A protein surface that mixes greasy side chains with charged ones poses an awkward chemical problem: a binder has to cover the first kind without cutting the second off from water and leaving it unpaired. This site on 3-deoxy-manno-octulosonate cytidylyltransferase from Planctomycetota was such a surface, with methionine, phenylalanine and tyrosine lying among glutamates, arginines and threonines.

The target sequence was: MGAAASRSTIVIPARLASTRLPRKLLLRETGKTLLEHTYRAAQRATLPQGVLVAADCEEIADEVRRFGGRVQLTSPHCASGSDRVAEVALALENVDILVNVQGDEPEIRGESIDLAVKLLDCHPTAMMSTLATPIRTREQLLDPSCVKVVFDSSRRAMYFSRAPIPFARTWNDDLLQANPPLFYQHIGLYAYRREFLLTMPTLPRCAIEQVESLEQLRVLDAGYSILVGVIEEPTIGIDTPEDYQKFVARTLGD

The starting design, an 89-residue minibinder, was: ESVAQKIARKYAKMFFGLYKVGRRTGDEEQDQRNLRHMLAAYQRELAENGIDGSSLTEEEFVKLMFAPSPDADPEMDEEDRAARRRALR

Modelled complex:
């Protein structure tokens, strides 16, 4: 393997419990579970060597085995999805980069996963990467569930916030149409260097992380860089029953 | 193996992982950041276990992290083993 080629793998942390849509990863109105859809979508990425589900229980693990996927049981007591990915990273000694793909992303694009890996391959000093997409509506910019990210000319994240950032001292709706874009939504897909991911549980929580409810802020607070890649066509994750029903409709027919 | 030894071995593994990445990039700021992060985390975990590590310097921490273990890591080269043995004295 040459110095420019990393060994990467996709990890899908999978918890059975989900608040807004109970047991959502096992819903199968399309004929496949939501988890299987995500697994197959993630397999379309070309840079990672494979996909591994990090399951919190045997019921999830049994479903992964049923559709022929790779799975590893992890503690049911992990505090976060990133902690669950770190747990499997301990066993993945021949992997340089891990990509955390959420189990509720049945339409995730392989190109998005590949971009996150490529950012780390091209920037050896960076420990993490993530993605963003342009914001083109004021509604989206003002929505606190839509996380905003500002990054510098070298693609390093400067801040993430639920507030509209950057602040426009004089607002004009044409700002939403700027080229290049001025406003970006954070897309919650991350790639990590394995060695850094293993240290993340030792990063102290910080006040701004708690105020914003954004775990990645502890990484910036500790002085580490997160690279941001831009994608133009993000996909919709499944969080509510309405999200799932729309996904079912798209999958079974227009 | 004592609690202190277990904690030291845990942090040595993490520090060496980050050290290898930083050495490959040549980024001295990243290396210093990794050192401060690991030392602070080590001291915090010692304190949580009733062990006083508050006076440990960065230089002493580096020597401790390079200390050889009784079961030498098979991937550790001879220079690393020698530096680790010196740090244990």
């Amino acid at each position: 393997m040459g110095a420019a080629a990393s060994r990467s793998t996709i990890v899908i942390p999978a918890r059975l419990a989900s608040t807004r849509l109970p047991r959502k990863l096992l819903l199968r109105e399309t004929g496949k579970t939501l988890l299987e859809h995500t697994y197959r979508a993630a397999q379309r990425a070309t840079l990672p060597q494979g996909v591994l589900v990090a399951a919190d229980c045997e019921e999830i693990a049994d479903e992964v085995r049923r559709f022929g996927g790779r799975v590893q049981l992890t503690s049911p007591h992990c505090a976060s999805g990133s902690d669950r990915v770190a747990e499997v990273a301990l066993a993945l000694e021949n992997v340089d980069i891990l990509v955390n793909v959420q189990g509720d992303e049945p339409e995730i694009r392989g190109e998005s996963i590949d971009l996150a890996v490529k950012l780390l391959d091209c920037h050896p000093t960076a420990m993490m990467s993530t993605l963003a997409t342009p914001i083109r509506t004021r509604e989206q910019l003002l929505d606190p569930s839509c996380v905003k990210v500002v990054f510098d000319s070298s693609r390093r994240a400067m801040y993430f916030s639920r507030a509209p950032i950057p602040f426009a001292r004089t607002w004009n709706d044409d700002l939403l149409q700027a080229n290049p874009p001025l406003f970006y939504q954070h897309i919650g897909l991350y790639a990590y260097r394995r060695e850094f991911l293993l240290t993340m549980p030792t990063l102290p929580r910080c006040a701004i992380e708690q105020v914003e409810s954004l775990e990645q802020l502890r990484v910036l607070d500790a002085g580490y860089s997160i690279l941001v890649g831009v994608i133009e066509e993000p996909t919709i994750g499944i969080d509510t029953p309405e999200d799932y029903q729309k996904f079912v409709a798209r999958t079974l027919g227009d | 193996e004592s609690v202190a030894q277990k904690i030291a071995r845990k942090y040595a593994k993490m520090f060496f992982g980050l050290y290898k990445v930083g050495r490959r990039t040549g980024d001295e700021e990243q290396d210093q950041r990794n050192l401060r992060h690991m030392l602070a985390a080590y001291q915090r975990e010692l304190a949580e276990n009733g062990i006083d590590g508050s006076s440990l310097t960065e230089e002493e921490f580096v020597k401790l992290m390079f200390a050889p273990s009784p079961d030498a890591d098979p991937e550790m080269d001879e220079e690393d083993r020698a530096a680790r043995r010196r740090a244990l004295r």

Every structure and binding outcome here was computed, and none was measured. At the start, the binder's first two helices lay against a target helix and neighbouring loops. A script chose the edits, applying each round's to the running best. Residues numbered 90 or above belong to the target, and all lower numbers mentioned belong to the binder.

## Round 1: Leu18→Lys

Leu18, in the binder's first helix, rested against the target's Phe196 and Thr199. With lysine there, the design ranked far lower, and no reliable bound arrangement emerged. The likely cost was burying a charge where a hydrocarbon had been.

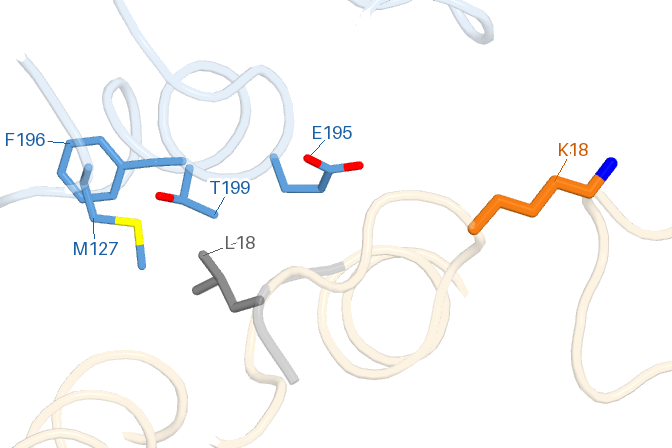
Leu18→Lys laid onto the earlier pose, with the old side chain gray, the new one orange, and target Met127, Glu195, Phe196 and Thr199 blue. These views use one predicted model apiece and draw its polar contacts as dashes; some don't hold up in repeat predictions, and the text doesn't count them.

## Round 2: Glu75→Asp

Glu75, in the fourth helix, had no lasting contact with the target. Shortening it to aspartate was predicted to be harmless, but no improvement, and the edit was not kept. Asp75 preserved the charge and likewise found no partner, although Gln30 gained a contact with the target's Tyr224.

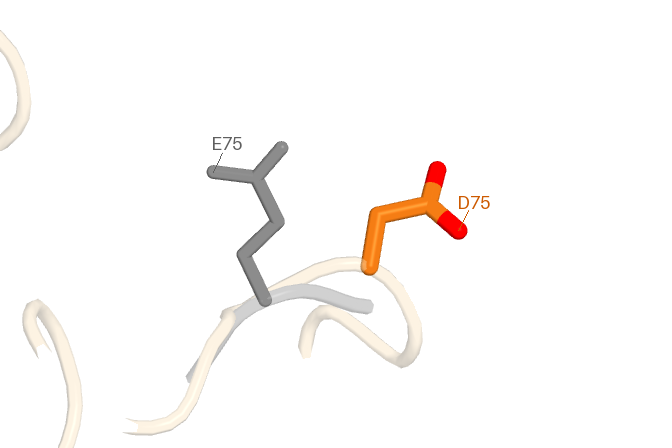
Glu75→Asp, with no target residue near enough to be drawn.

## Round 3: Gly17→Lys

Gly17, in the first helix, only grazed the target's Glu195. Lysine was predicted to weaken binding greatly. One might have expected a salt bridge, but the binder could no longer be placed with confidence. Perhaps there was too little room for so long a side chain.

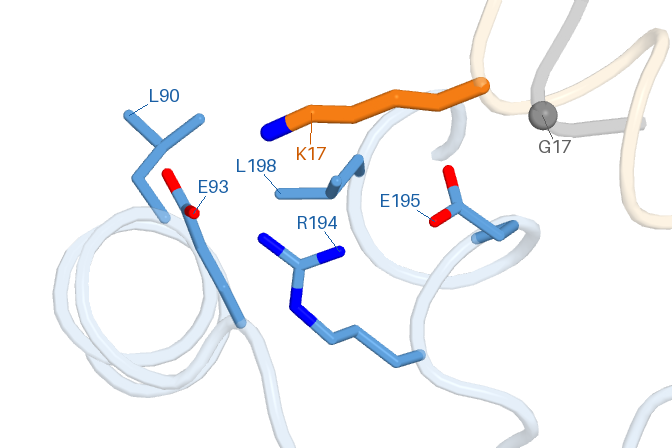
Gly17→Lys among target Leu90, Glu93, Arg194, Glu195 and Leu198.

## Round 4: Leu18→Val and Asn34→Asp

Leu18 touched the target's Phe196 and Thr199, while Asn34, in the second helix, hydrogen-bonded to its Tyr224. Together these edits were predicted to be very harmful, leaving no trustworthy pose. Valine is shorter and less suited to helices than leucine, and aspartate brings a charge; either could have been responsible.

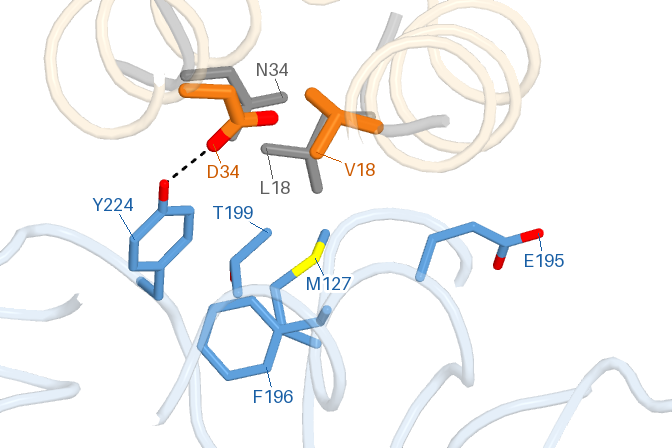
Leu18→Val and Asn34→Asp with target Met127, Glu195, Phe196, Thr199 and Tyr224.

## Round 5: Asn34→Gln

This edit kept the amide that hydrogen-bonded to the target's Tyr224, but set it one carbon farther out. The modelled interaction got much stronger, and the variant became the running best.

Gln34 lay against Tyr224 without the hydrogen bond, and the whole binder shifted. Lys13 now touched the target's Leu90 and hydrogen-bonded to its backbone, Met14 moved from Thr199 and Thr202 to Pro201, and Tyr11 left Thr202. The gain may have owed more to this new seating than to any single contact.

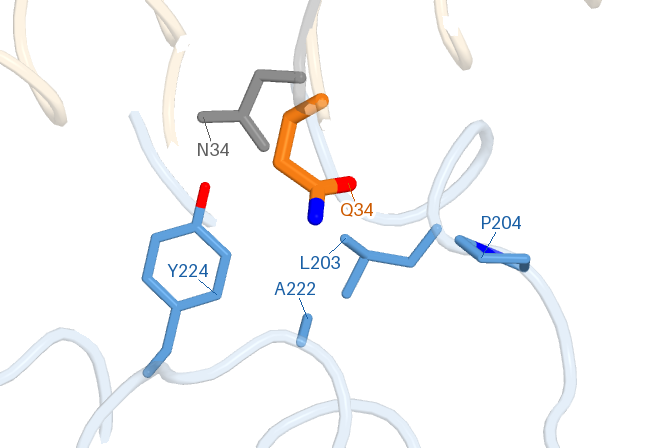
Asn34→Gln, with the old binder laid onto the new pose beside target Leu203, Pro204, Ala222 and Tyr224.

## Round 6: Asp31→Tyr and Phe66→Leu

Neither Asp31, in the second helix, nor Phe66, in the third, was in steady touch with the target. The double variant ranked higher, and both edits were carried forward. The new residues made no steady contact either, and Met38 lost its contact with the target's Thr199, so the contacts did not explain the gain.

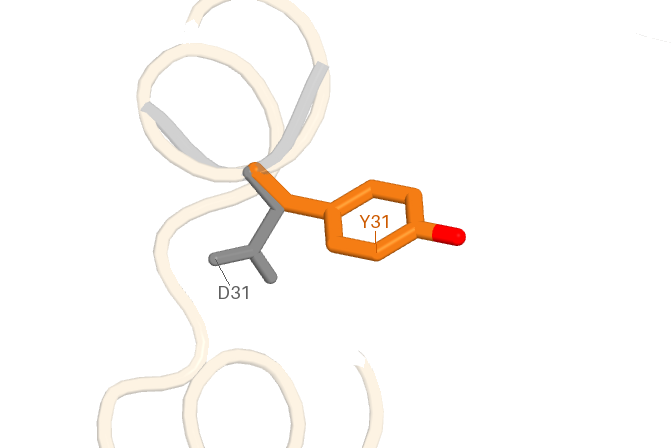
Asp31→Tyr, with no target residue within drawing distance.

## Round 7: Arg24→Val and Gln30→Val

In the running best, Arg24 of the first helix formed a salt bridge with the target's Glu195, hydrogen-bonded to the Pro124 backbone, and lay against Pro124, Met127 and the like-charged Arg193. Gln30, in the second helix, hydrogen-bonded to the backbone of Ala222 and Gly223 and touched Tyr224.

The two valines were predicted to weaken binding and were dropped. Val24 reached only Thr125, and Val30 retained only Tyr224. New contacts from Gln34 to Leu203 and from Met38 to Thr199 apparently could not repay the lost polar bonds.

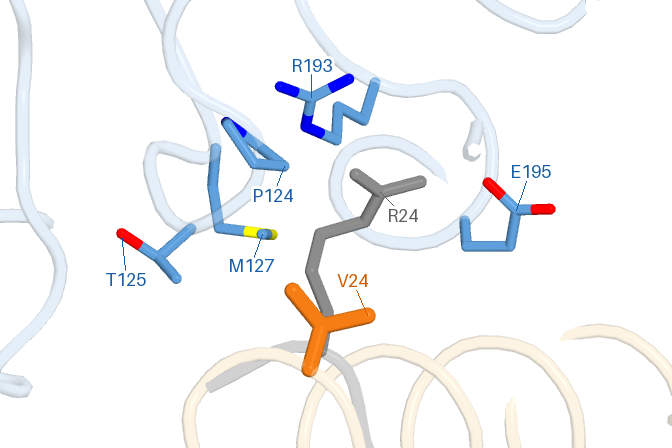
Arg24→Val with target Pro124, Thr125, Met127, Arg193 and Glu195.

## Round 8: Val21→Ile and His37→Ile

Val21, in the first helix, nestled among the target's Met127, Glu195, Phe196 and Tyr224; His37, in the second, leaned on Pro204. The variant ranked lower. Ile21 added Thr199 to its neighbours and Ile37 stayed on Pro204, but the binder's Ala41 came away from Thr202. Extra bulk at position 21 may have nudged the helices outward, though neither edit was tested alone.

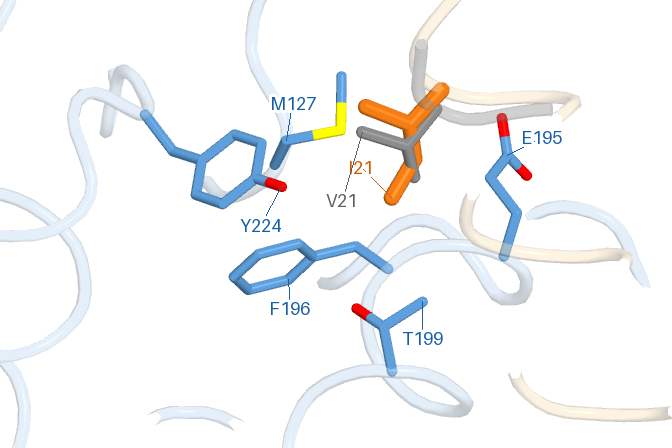
Val21→Ile amid target Met127, Glu195, Phe196, Thr199 and Tyr224.

## Round 9: Gly17→Ala and Gln34→Asn

Gly17 skimmed the target's Glu195 and Thr199, and Gln34 lay against Tyr224. The modelled interaction was essentially unchanged, so the running best stood.

Ala17 fitted against Glu195 and Leu198, while Asn34 touched Tyr224 and hydrogen-bonded to it and to the Ala222 backbone. Leu18 gained Thr199, but Lys13 stopped resting on Leu90 and Gln30 lost its bond to Ala222. Either asparagine was adequate in this setting, or alanine offset its cost.

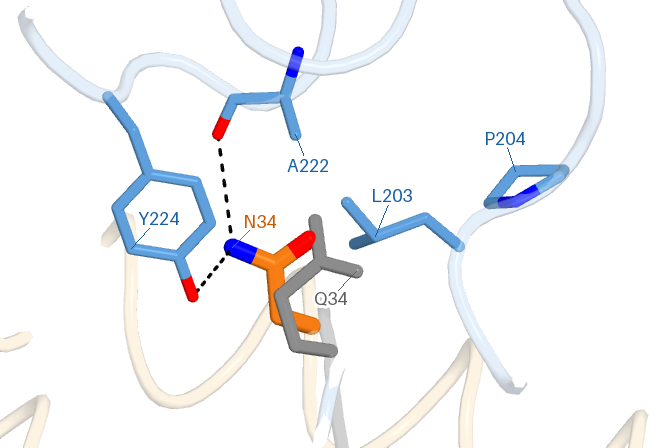
Gln34→Asn beside target Leu203, Pro204, Ala222 and Tyr224.

## Round 10: Leu18→His and Gln30→Glu

Leu18 now only brushed the target's Glu195, Thr199 and Tyr224, while Gln30 held the backbone of Ala222 and Gly223. This variant was expected to be a much weaker binder. His18 made only glancing contacts, and Glu30 stayed on Tyr224 but lost both hydrogen bonds. A carboxylate cannot donate to backbone carbonyls as an amide can, which plausibly contributed, as might the added polarity at position 18.

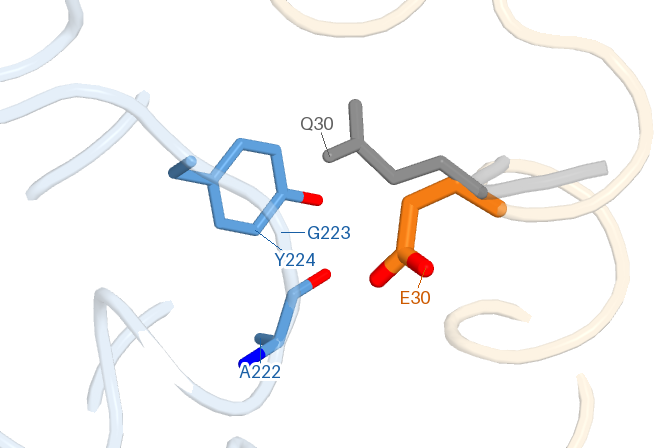
Gln30→Glu next to target Ala222, Gly223 and Tyr224.

## Round 11: Arg24→Glu and His37→Ser

Arg24 linked the target's Glu195 and Pro124, and His37 touched Pro204. The pair of edits ranked far lower. Glu24 kept only Met127, whereas Ser37 retained Pro204 and added a hydrogen bond to the Thr202 backbone.

Elsewhere, Lys20 formed a salt bridge with Glu195, Lys10 met Leu90 and Thr25 met Tyr224, while Gln34 left Tyr224 and Ala41 left Thr202. The charge reversal near Glu195 was the likelier culprit, though it was not isolated.

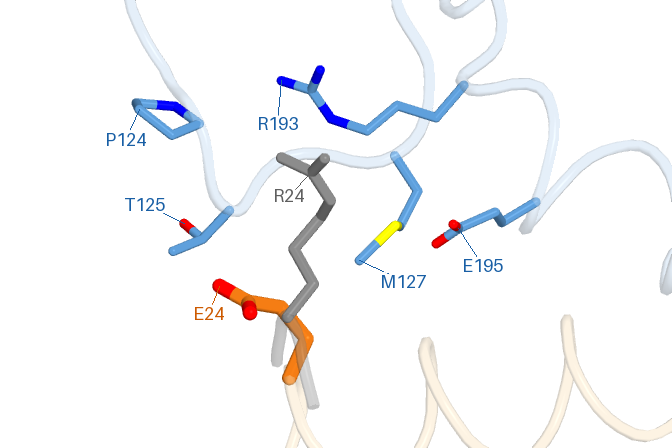
Arg24→Glu with target Pro124, Thr125, Met127, Arg193 and Glu195.

## Round 12: Gln34→Trp and His37→Met

Gln34 and His37, a helical turn apart, rested on the target's Tyr224 and Pro204 respectively. Replacing them was predicted to be severely harmful. No dependable pose remained to inspect, but tryptophan's double ring may have been too large for the space.

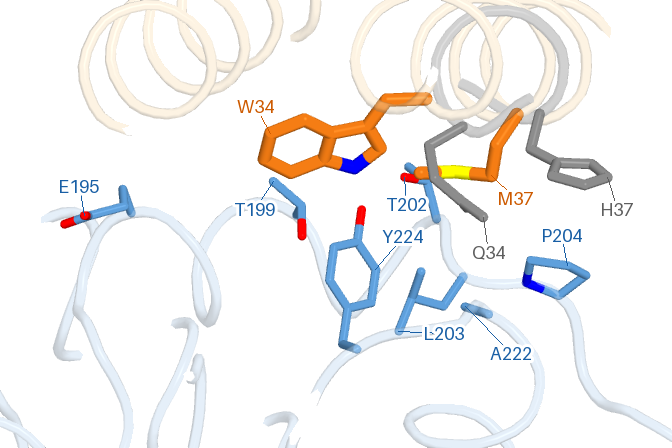
Gln34→Trp and His37→Met laid onto the earlier pose, near target residues including Leu203, Pro204 and Tyr224.

## Round 13: Leu18→Asn and Arg24→Ile

Leu18 sat lightly against the target, and Arg24 supplied polar bonds to Glu195 and Pro124. The design ranked far lower, and its placement became uncertain. Isoleucine's side chain can make neither of arginine's bonds, and asparagine is polar and a poor helix former, so both edits could have hurt.

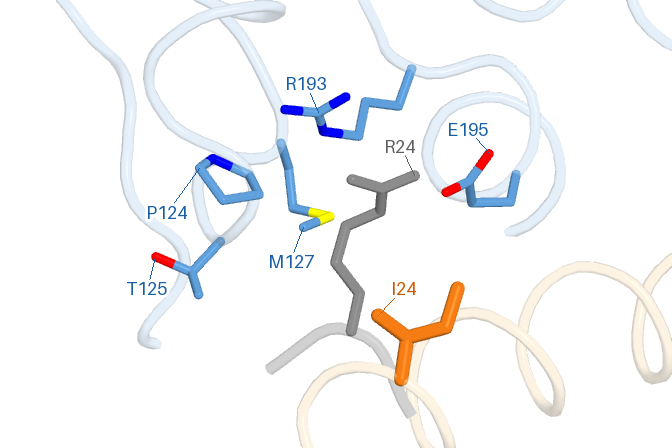
Arg24→Ile laid onto the earlier pose, with target Pro124, Thr125, Met127, Arg193 and Glu195.

## Round 14: Arg24→Gln

Here Arg24, the partner of the target's Glu195 and Pro124, was edited alone. The modelled interaction got weaker. Gln24 preserved the backbone hydrogen bond and the contacts with Pro124 and Met127, and Met38 regained Thr199, but the salt bridge and the Arg193 contact were gone. This suggested that arginine's charge and reach were worth having, even beside another arginine.

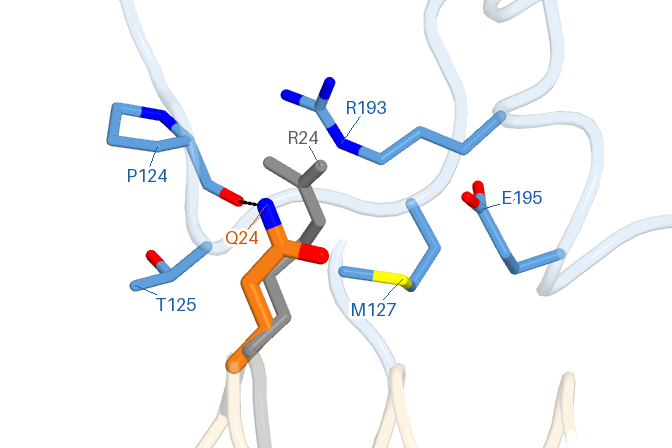
Arg24→Gln facing target Pro124, Thr125, Met127, Arg193 and Glu195.

## Round 15: Met14→Arg and Gln34→Phe

Met14, in the first helix, touched the target's Pro201, and Gln34 touched Tyr224. These edits were predicted to weaken binding sharply. Yet Arg14 kept Pro201, Phe34 reached Met127 and Phe196 as well as Tyr224, and Met38 picked up Thr199. The contacts offered no explanation; crowding by the ring or a poorly solvated arginine were both possibilities.

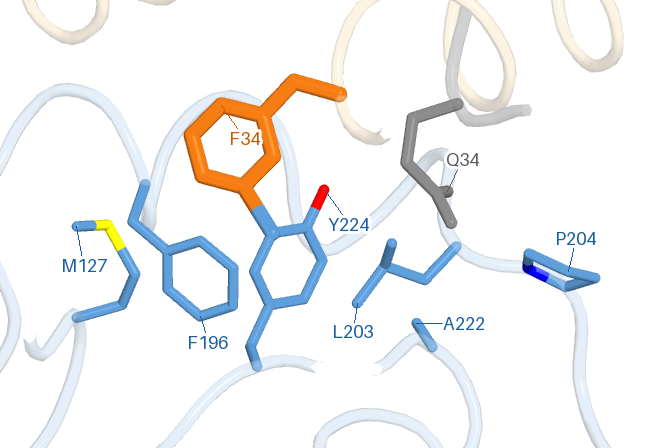
Gln34→Phe among target residues including Met127, Phe196 and Tyr224.

## Round 16: Lys20→His and Thr25→Met

In the first helix, Lys20 lay along the target's Glu195, and Thr25 scarcely reached Thr125 and Met127. The variant was expected to be a weaker binder. His20 still touched Glu195, and Met25 settled against Met127 and Tyr224. Losing a positive charge near the glutamate may have outweighed that added contact, although methionine could also have been at fault.

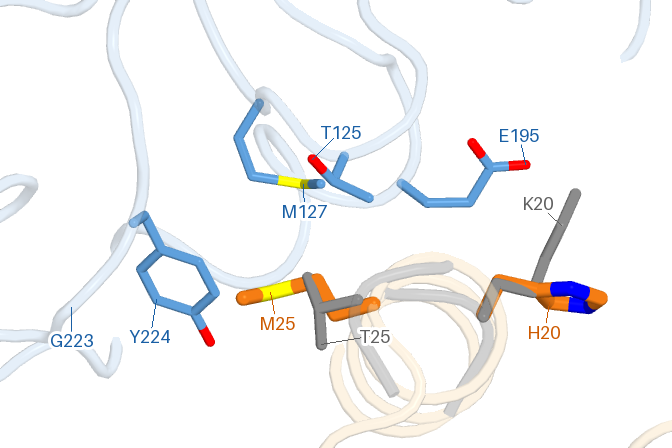
Thr25→Met and Lys20→His with target Thr125, Met127, Glu195, Gly223 and Tyr224.

## Round 17: Tyr19→Arg and Pro74→Ala

Tyr19, in the first helix, and Pro74, in the fourth, had no persistent target contacts. The edits were predicted to be helpful, and both were kept. Arg19 found no steady partner and Ala74 only grazed the target's Glu93, but Leu18 closed onto Thr199 and Thr25 onto Tyr224. The benefit was probably indirect, and could not be assigned to either edit.

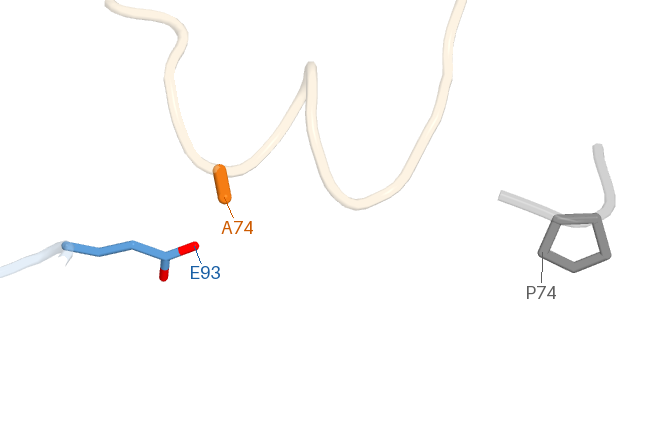
Pro74→Ala near target Glu93, with the old binder laid onto the new pose.

## What the target wanted

The best design overall was: ESVAQKIARKYAKMFFGLRKVGRRTGDEEQYQRQLRHMLAAYQRELAENGIDGSSLTEEEFVKLMLAPSPDADAEMDEEDRAARRRALR

It carried Tyr19→Arg, Asp31→Tyr, Asn34→Gln, Phe66→Leu and Pro74→Ala, ranked far higher than the start, and had a confidently predicted interface.

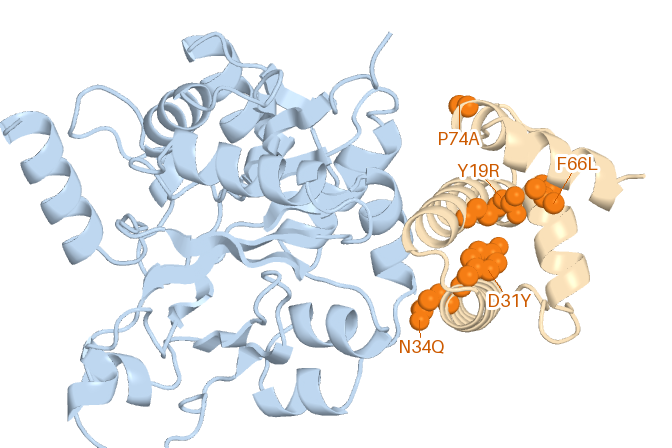
The whole final complex, with the target pale blue, the binder pale orange, and side chains that differ from the start as orange spheres.

On the binder's first helix, the predictions favored modest hydrophobic side chains at the centre: Val21 among the target's Met127, Phe196 and Tyr224, and Leu18 on Thr199, with a small residue at position 17. Around them they favored positive charges, most clearly Arg24, which engaged both Glu195 and the Pro124 backbone. Lys20 also lay against Glu195, while Lys13 paired with the target's Glu93. From the fourth helix, Glu75 paired with its Arg194.

On the second helix, they favored neutral amides: Gln30 to bond with the backbone of Ala222 and Gly223, and Gln34 against Tyr224, where asparagine did about as well when accompanied by Ala17. His37, Met38 and Ala41 covered the target's Pro204, Thr199 and Thr202.

The predictions argued against lysine at position 17 or 18 and against removing the charge at 24. Less directly, through paired edits, they disfavored polar residues at 18, acids at 30 or 34, and aromatic rings at 34. Extra contacts alone did not reliably raise a design's rank, whereas some edits outside the interface did.